# Redesigning a minibinder against a host attachment protein

The target was the host attachment protein from a Saprospiraceae bacterium.

Target sequence: MEKKAGVWIDKKKAQLVTFSGENVNIKILESGIETFHPKGGTRSKDVFGPVITVKEKTYLEKEKRQHKKFFEEIFTAIKSMDYLVIMGPALMKKELAKFIDNVNGPKPELLDVQSADSMTENQIVAEIKKAFRHF

Starting minibinder: QLEELFAFFTEAEKQEFLSLAGQMLNPGLSEEERRAIIRAFLRLKRKIRLRMEEQGAPDELIRFFNRVLDTLFSGDQAAKRRIYEQVRAVVNQ

In silico complex, binder last:
């Protein structure tokens, strides 16, 4: 019996649905991604130039690490599956798909990346099963 | 609508799509063979959908693409043959 995984993902969380035959498992992973909030009040050594650039570079590198950590957690949860479908309302589905495409070694075959609005847990399960209806 | 859809395909991609559609018509396909053809269609769909989105294709055309594939993946042999013949006509123009 082939093992199937669906991932609904946005910037805040991923909802993972795994199943083989009639056995269904649901897991929710929080992204942990922080919003950039530049703090005022404290002067840096170089107020007029690189301070803004340094803060921007630090924020971008932190965000990149947070995205990578989130995608690695998702991959760990689904890496033993045979097939994968990704869905979500915005850009995170495509970013996860690119991450999965770049993984070396054994991984599920990514069958499809679909647009999907925010949904209840039961709706996500139904949509993921529908995405696999021909398999 | 097929002509509009195929405007997003290269010539090689059109020929691949036609070949896969013809293969889906074979009533003697094993389950494994059928799934392999569907996987090939979905890999092509991913590439084309990215191109359609980059070029601002209307949502109606994207939904039409999904309906064409759902028909080709179904067990409705008459509907699959009608879609195949329409694809062949457009690709071979």
């Amino acid at each position: 019996m082939e093992k199937k995984a669906g991932v609904w993902i946005d910037k805040k969380k991923a909802q993972l649905v795994t199943f083989s035959g009639e056995n269904v498992n649901i897991k929710i992973l929080e992204s942990g991604i922080e919003t950039f909030h530049p703090k005022g009040g404290t002067r840096s050594k170089d107020v007029f130039g690189p301070v803004i650039t340094v803060k921007e570079k630090t924020y971008l590198e932190k965000e990149k690490r947070q995205h990578k950590k989130f995608f690695e957690e998702i991959f760990t949860a689904i890496k033993s599956m045979d097939y994968l479908v990704i869905m979500g309302p915005a850009l995170m589905k495509k970013e996860l798909a690119k991450f999965i495409d770049n993984v070396n070694g054994p991984k599920p075959e990514l069958l499809d990346v679909q647009s999907a609005d925010s949904m209840t847990e039961n709706q996500i399960v139904a949509e993921i099963k529908k995405a696999f209806r021909h398999f | 609508q097929l002509e509009e859809l195929f405007a997003f395909f290269t010539e090689a991609e059109k020929q691949e799509f036609l070949s896969l559609a013809g293969q889906m018509l074979n009533p003697g396909l094993s389950e494994e063979e059928r799934r392999a053809i569907i996987r090939a269609f979905l890999r092509l769909k991913r590439k084309i959908r990215l191109r359609m989105e980059e070029q601002g294709a209307p949502d109606e055309l994207i939904r039409f693409f999904n309906r064409v594939l759902d028909t080709l993946f179904s067990g409705d042999q008459a509907a699959k043959r009608r879609i195949y013949e329409q694809v062949r006509a457009v690709v071979n123009q």

All structures and binding outcomes here were predicted by computation, and none was measured.

## The middle of helix 3

The first mutant was L42N + R49L + G75K. The binder's Leu42, in helix 3, lay against target Leu111 and Phe135, while its Arg49 and loop residue Gly75 had no lasting partners. The combination was predicted to destabilize the complex severely, and no reliable binding mode emerged. A polar amide between two hydrophobic residues was a plausible cause, although the other substitutions could have contributed. The starting design remained the incumbent, the best so far.

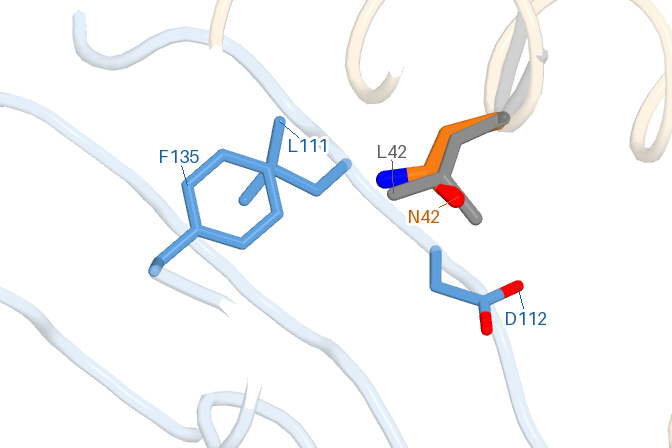
L42N overlaid on the earlier design's pose near target Leu111, Asp112 and Phe135, with the old side chain gray, the new one orange and target residues blue. Dashes in these pictures mark polar contacts in a single prediction; the text follows the consensus of the predictions, so the two can differ.

In R46T + N66Q, the binder gave up Arg46, which formed a salt bridge with target Asp101 and touched Leu110; Asn66, in helix 4, had no stable contact. This mutant was predicted to bind worse. Thr46 only grazed target Asp112 and Val113, and Gln66 found no partner. Binder Arg49 gained a hydrogen bond to target Ser115, and binder Leu50 met target Lys94, but these apparently did not repay the lost salt bridge.

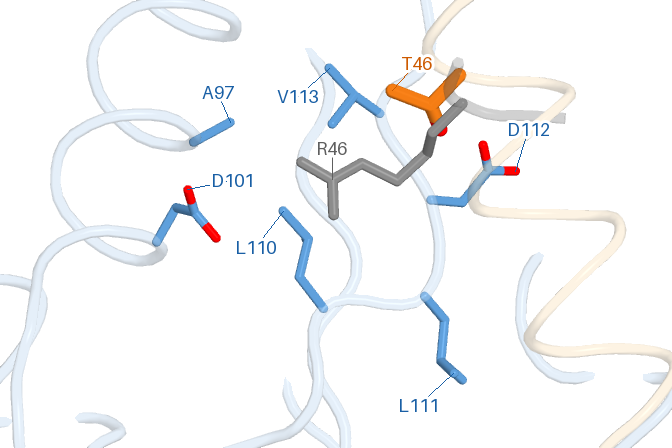
R46T with target Asp101, Leu110, Asp112 and Val113.

R46E alone reversed the charge of the same arginine facing target Asp101. The predicted effect was strongly negative, and the binder could not be placed with confidence. A carboxylate here would probably be repelled by the aspartate that arginine had attracted.

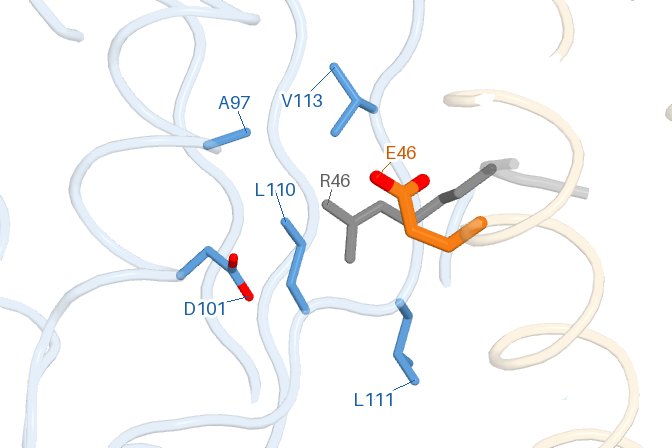
R46E with target Asp101 and Leu110.

## Contacts around the target's C-terminus

D70L + F73I altered helix 4, where binder Asp70 paired with target Arg133 and binder Phe73 rested on target His134. The pair was expected to hurt greatly. No dependable complex was modelled. Leucine cannot form a salt bridge and isoleucine lacks a flat ring, but the two effects could not be separated.

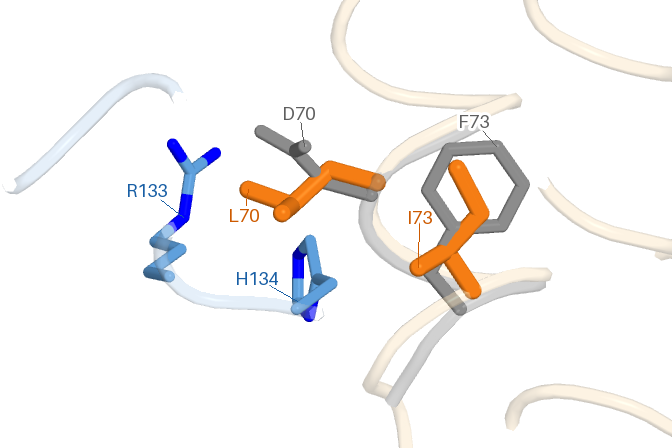
D70L + F73I superimposed on the earlier design's pose beside target Arg133 and His134.

R35Y + R39E + K45H replaced three basic residues of helix 3. Arg35 paired with target Glu2, close to the like charge of Lys4, and held Phe135 through side-chain contact and a hydrogen bond to its backbone. Arg39 paired with target Glu109 and lay across Tyr83, Leu111 and Phe135, while binder Lys45 paired with target Asp112. The mutant was predicted to bind far worse, with no credible docking arrangement. Stripping positive charge from this acidic surface, and placing a glutamate opposite Glu109, probably spoiled the electrostatic match.

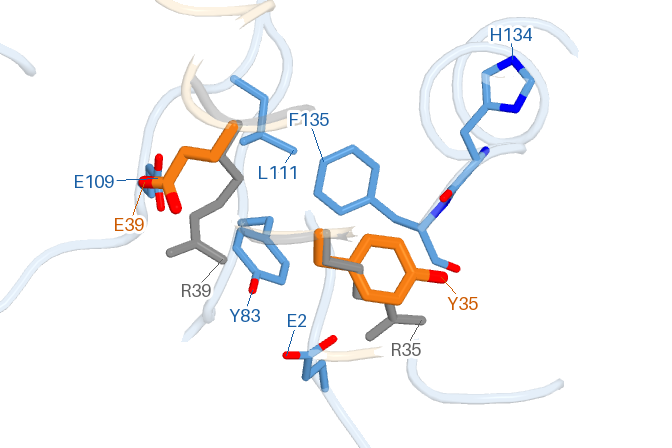
R35Y + R39E laid over the earlier design's pose near target Glu2, Tyr83, Glu109 and Phe135.

R34K + D70N + F73I changed binder Arg34, a hydrogen-bond donor to the target's His134 backbone, along with the helix 4 partners of target Arg133 and His134. It was predicted to destabilize the complex. Lys34 and Asn70 kept no regular contacts, although Ile73 still touched His134. Binder Ile38 also reached that histidine, and binder Ser74 hydrogen-bonded to it and to Arg133. Even these conservative replacements at 34 and 70 had dropped polar links, which may explain the decline.

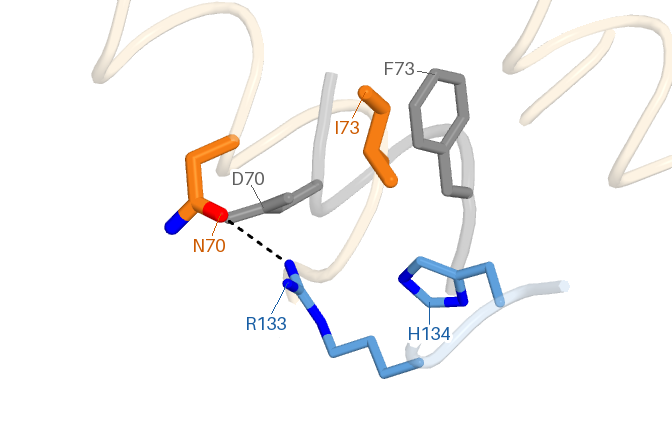
D70N + F73I with target Arg133 and His134.

## Helix 3 and its neighbors along the strand edge

L42V + R46E + F73M involved the binder's contacts with target Leu111 and Phe135, with Asp101 and Leu110, and with His134, respectively. The predicted effect was again strongly negative, leaving the binder's position uncertain. Because R46E had been similarly damaging alone, this mutant said little about valine or methionine.

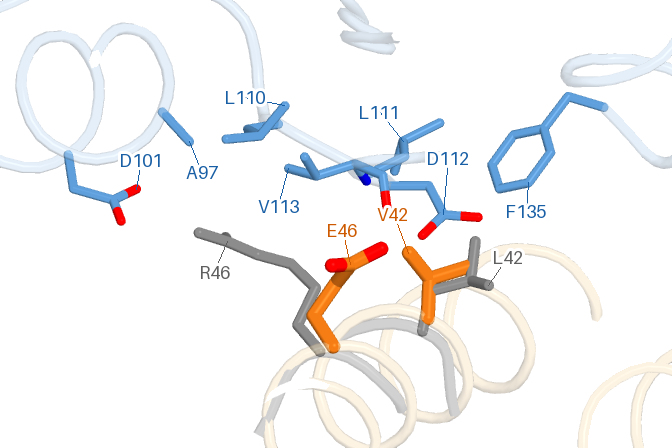
L42V + R46E set on the earlier design's pose among target Asp101, Leu110, Leu111 and Phe135.

R34E + R46H replaced the arginines that held the target's His134 backbone and Asp101. This mutant was predicted to bind much worse and yielded no trustworthy pose. Glutamate cannot donate arginine's hydrogen bond, and the shorter, mostly neutral histidine would be a poor partner for Asp101, so either could have been responsible.

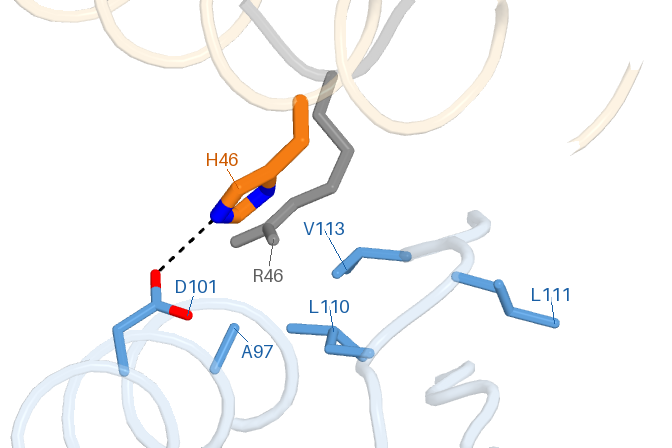
R46H with target Asp101, Leu110 and Val113.

I38T changed only binder Ile38, which sat against target Phe135. The substitution was expected to hurt. Thr38 still touched the ring, suggesting that the quality of the contact mattered: threonine keeps the branched shape but offers less nonpolar surface and brings a hydroxyl that prefers water.

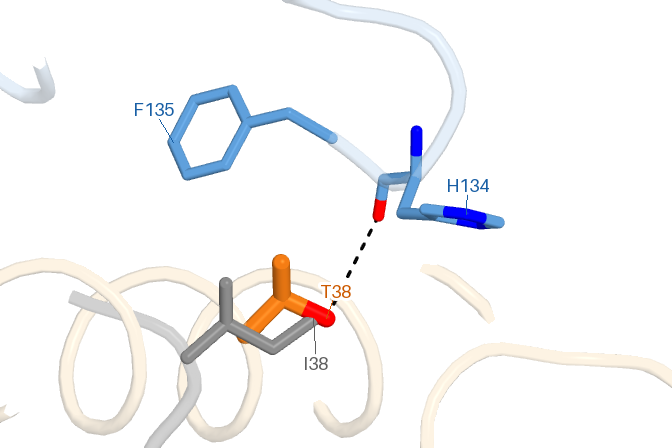
I38T with target His134 and Phe135.

I38H + L42I altered both aliphatic binder residues beside target Phe135, of which Leu42 also touched Leu111. The pair was predicted to destabilize the complex greatly, and no convincing binding mode remained. A polar ring at 38 and a branch nearer the backbone at 42 may each have disturbed this hydrophobic cluster.

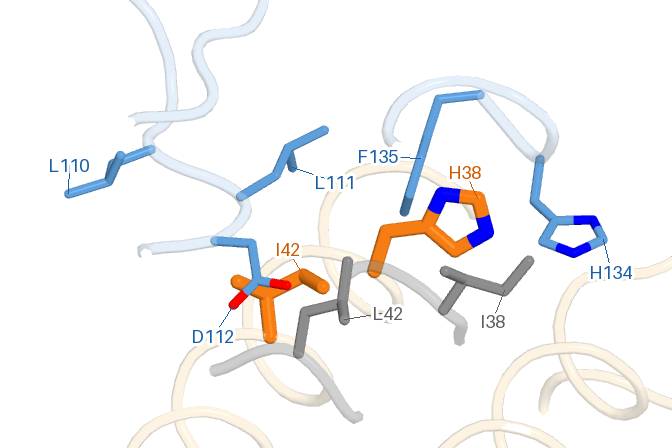
I38H + L42I with target Leu111, His134 and Phe135.

K45G + D59R + F73K removed binder Lys45 from target Asp112, reversed the charge of the unpartnered Asp59 in helix 4, and replaced the ring resting on target His134. The mutant was predicted to bind better and became the incumbent. Gly45 made no lasting contact, Arg59 formed a salt bridge with target Asp117, and Lys73 lay against His134.

Other binder residues changed partners too. Arg49 took over the salt bridge to Asp112, Leu42 traded Phe135 for Asp112, and Glu53 hydrogen-bonded to target Ser115. Arg43 and Arg46 lost their salt bridges to target Glu109 and Asp101. The new charge pairs plausibly outweighed the losses, but no single substitution could be credited.

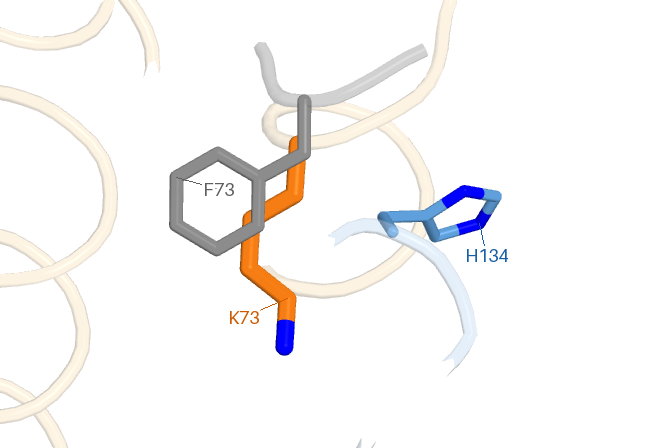
F73K with target His134.

In this new background, L42V + S74V changed the leucine touching target Leu111 and Asp112 and the loop serine touching His134. The predicted effect was large and negative, with no secure placement of the binder. Every replacement of Leu42 had now fared badly, suggesting a need for its shape and reach, although none had been tested alone.

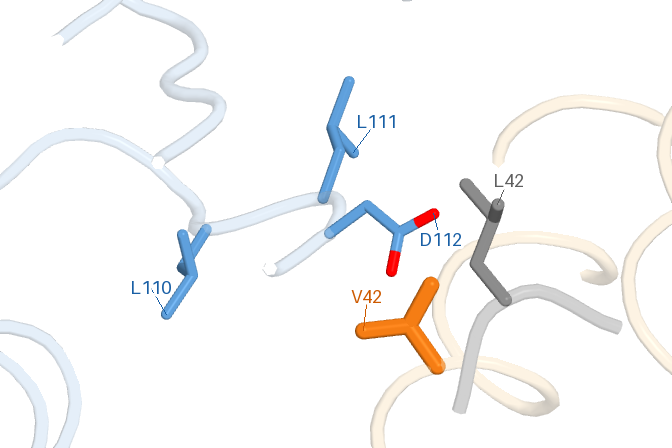
L42V with target Leu110, Leu111 and Asp112.

## Along the length of helix 3

R34L + L50E replaced the binder's hydrogen-bond donor to the target's His134 backbone and a leucine lying against target Lys94. It was predicted to bind worse. Leu34 touched His134 without the hydrogen bond, and Glu50 hardly reached Lys94 despite their opposite charges. Binder Arg35 and Ile38 picked up His134 as Lys73 and Ser74 let it go, and binder Asp70 paired with target Lys130. The lost hydrogen bond at 34 or the reduced nonpolar contact at 50 could have accounted for the result.

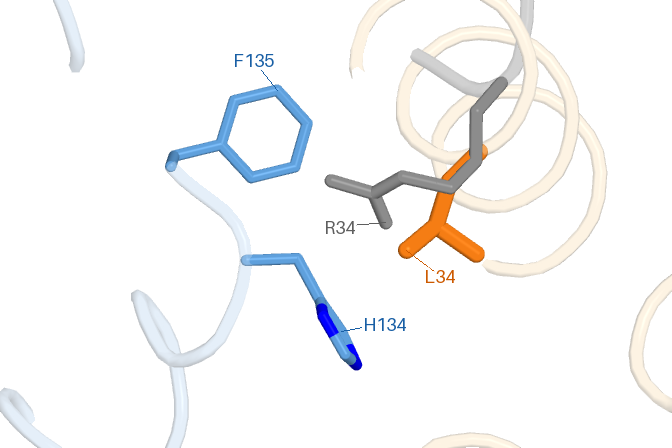
R34L with target His134 and Phe135.

R39I tested the arginine that paired with target Glu109 and leaned on Phe135. This single substitution was expected to hurt badly. Ile39 retained only Phe135. Binder Arg43 stepped in to pair with Glu109, but Leu42 lost target Asp112 and Glu53 lost target Ser115. Arginine seemingly supplied both charge and a long surface for packing, and so helped seat the whole helix.

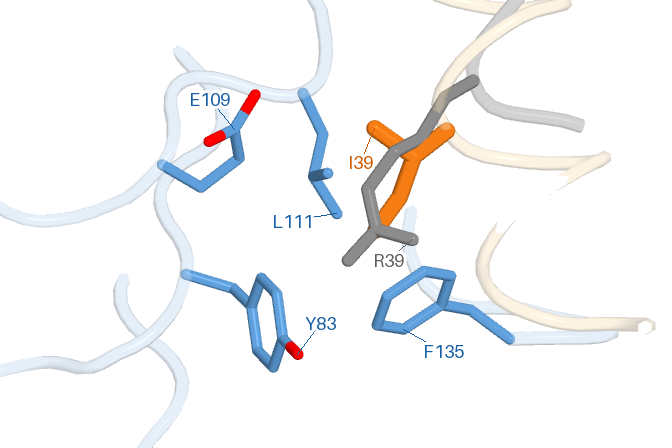
R39I with target Tyr83, Glu109, Leu111 and Phe135.

L50F enlarged the binder side chain resting on target Lys94. It was predicted to stabilize the complex and was carried forward. Phe50 touched both Lys94 and target Val113, and binder Glu53 gained a salt bridge with target Lys93. The broader ring probably covered the valine and the lysine's hydrocarbon stem more fully than leucine had.

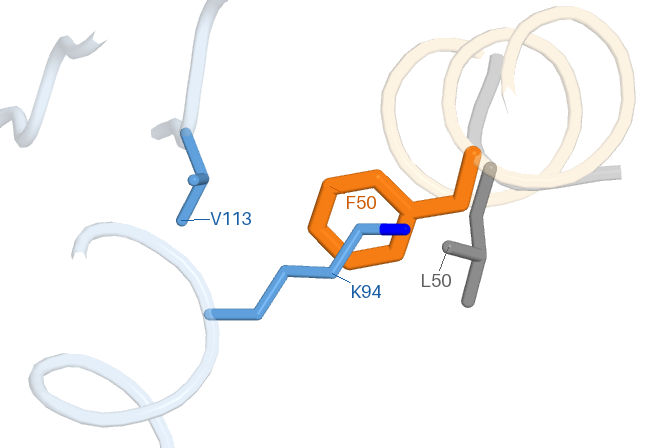
L50F with target Lys94 and Val113.

R46T + G75K revisited two earlier substitutions. By now Arg46 merely lay against target Val113, and Gly75 still had no partner. The pair was expected to help, and the mutant became the incumbent. Thr46 hydrogen-bonded to target Asp112 and the Val113 backbone while keeping contact with that valine; Lys75 made no persistent contact.

The contrast with R46T + N66Q suggested a dependence on context. With the Asp101 salt bridge already gone, arginine was probably cheaper to lose, and a short hydroxyl side chain could engage the target's strand. An indirect contribution from Lys75 could not be excluded.

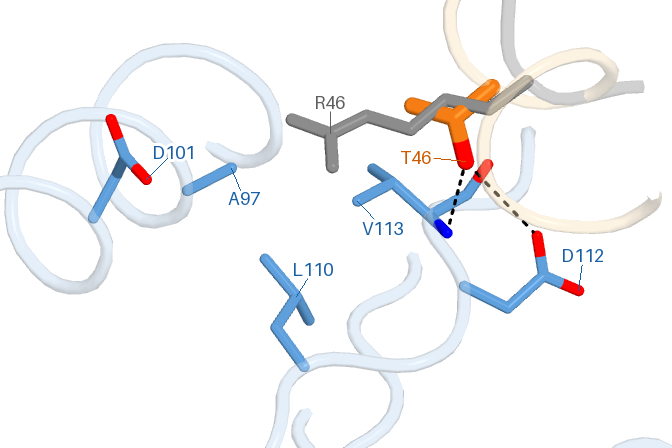
R46T with target Asp101, Asp112 and Val113.

R34F + R35T + F50Y replaced the arginine bound to the target's His134 backbone, the arginine holding Glu2 and Phe135, and the ring against Lys94 and Val113. The mutant was predicted to bind far worse, and its pose could not be established. Losing both arginines probably released the target's C-terminus, though the effect of tyrosine's added hydroxyl remained unknown.

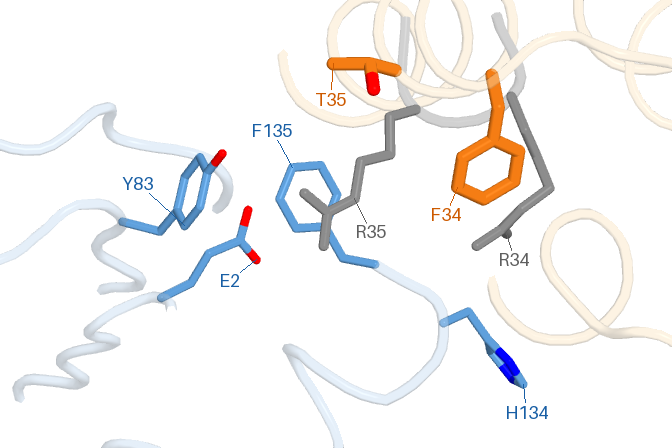
R34F + R35T overlaid on the earlier design's pose near target Glu2, His134 and Phe135.

## The interface as a whole

The best design carried K45G + R46T + L50F + D59R + F73K + G75K. It was predicted to bind far better than the starting minibinder, with a confidently modelled interface.

Final sequence: QLEELFAFFTEAEKQEFLSLAGQMLNPGLSEEERRAIIRAFLRLGTKIRFRMEEQGAPRELIRFFNRVLDTLKSKDQAAKRRIYEQVRAVVNQ

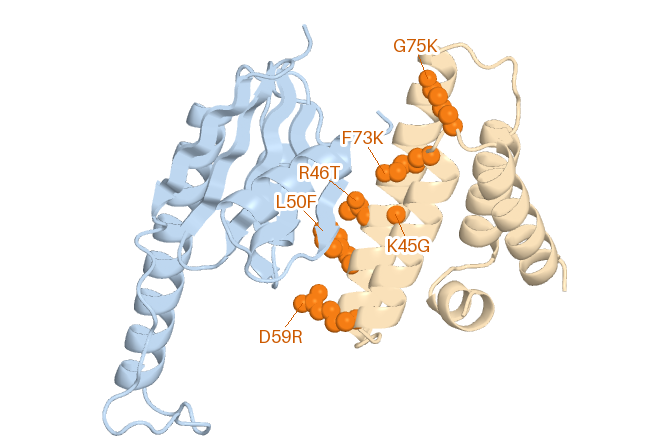
The whole final complex, with the target pale blue, the binder pale orange and side chains that differ from the start as orange spheres.

The predictions favored a binder whose helix 3 held the target's C-terminus and ran along its Asp112 to Ser115 strand. At one end, they favored arginines at binder positions 34, 35 and 39, serving the target's His134 backbone, Glu2 and Glu109, with nonpolar Ile38 and Leu42 against target Phe135 and Leu111. The evidence was most direct for Arg39 and Ile38, each of which was changed alone.

Farther along, the favored binder residues were a phenylalanine at 50 against target Lys94 and Val113 and, once the Asp101 salt bridge had gone, a small hydrogen-bonding threonine at 46. Complementary charges completed the modelled interface: binder Arg49 and Arg59 met target Asp112 and Asp117, and binder Glu53 and Glu54 met target Lys93 and Lys94. Binder Lys73 and Ser74 flanked target His134, so an aromatic ring at 73 did not appear essential.

The predictions argued against acidic residues at binder positions 39 or 46, polar residues at 38, and giving up the arginines at 34, 35 or 39. On the weaker evidence of combined substitutions, they also disfavored replacing Leu42 with polar or β-branched residues and removing the charge of Asp70.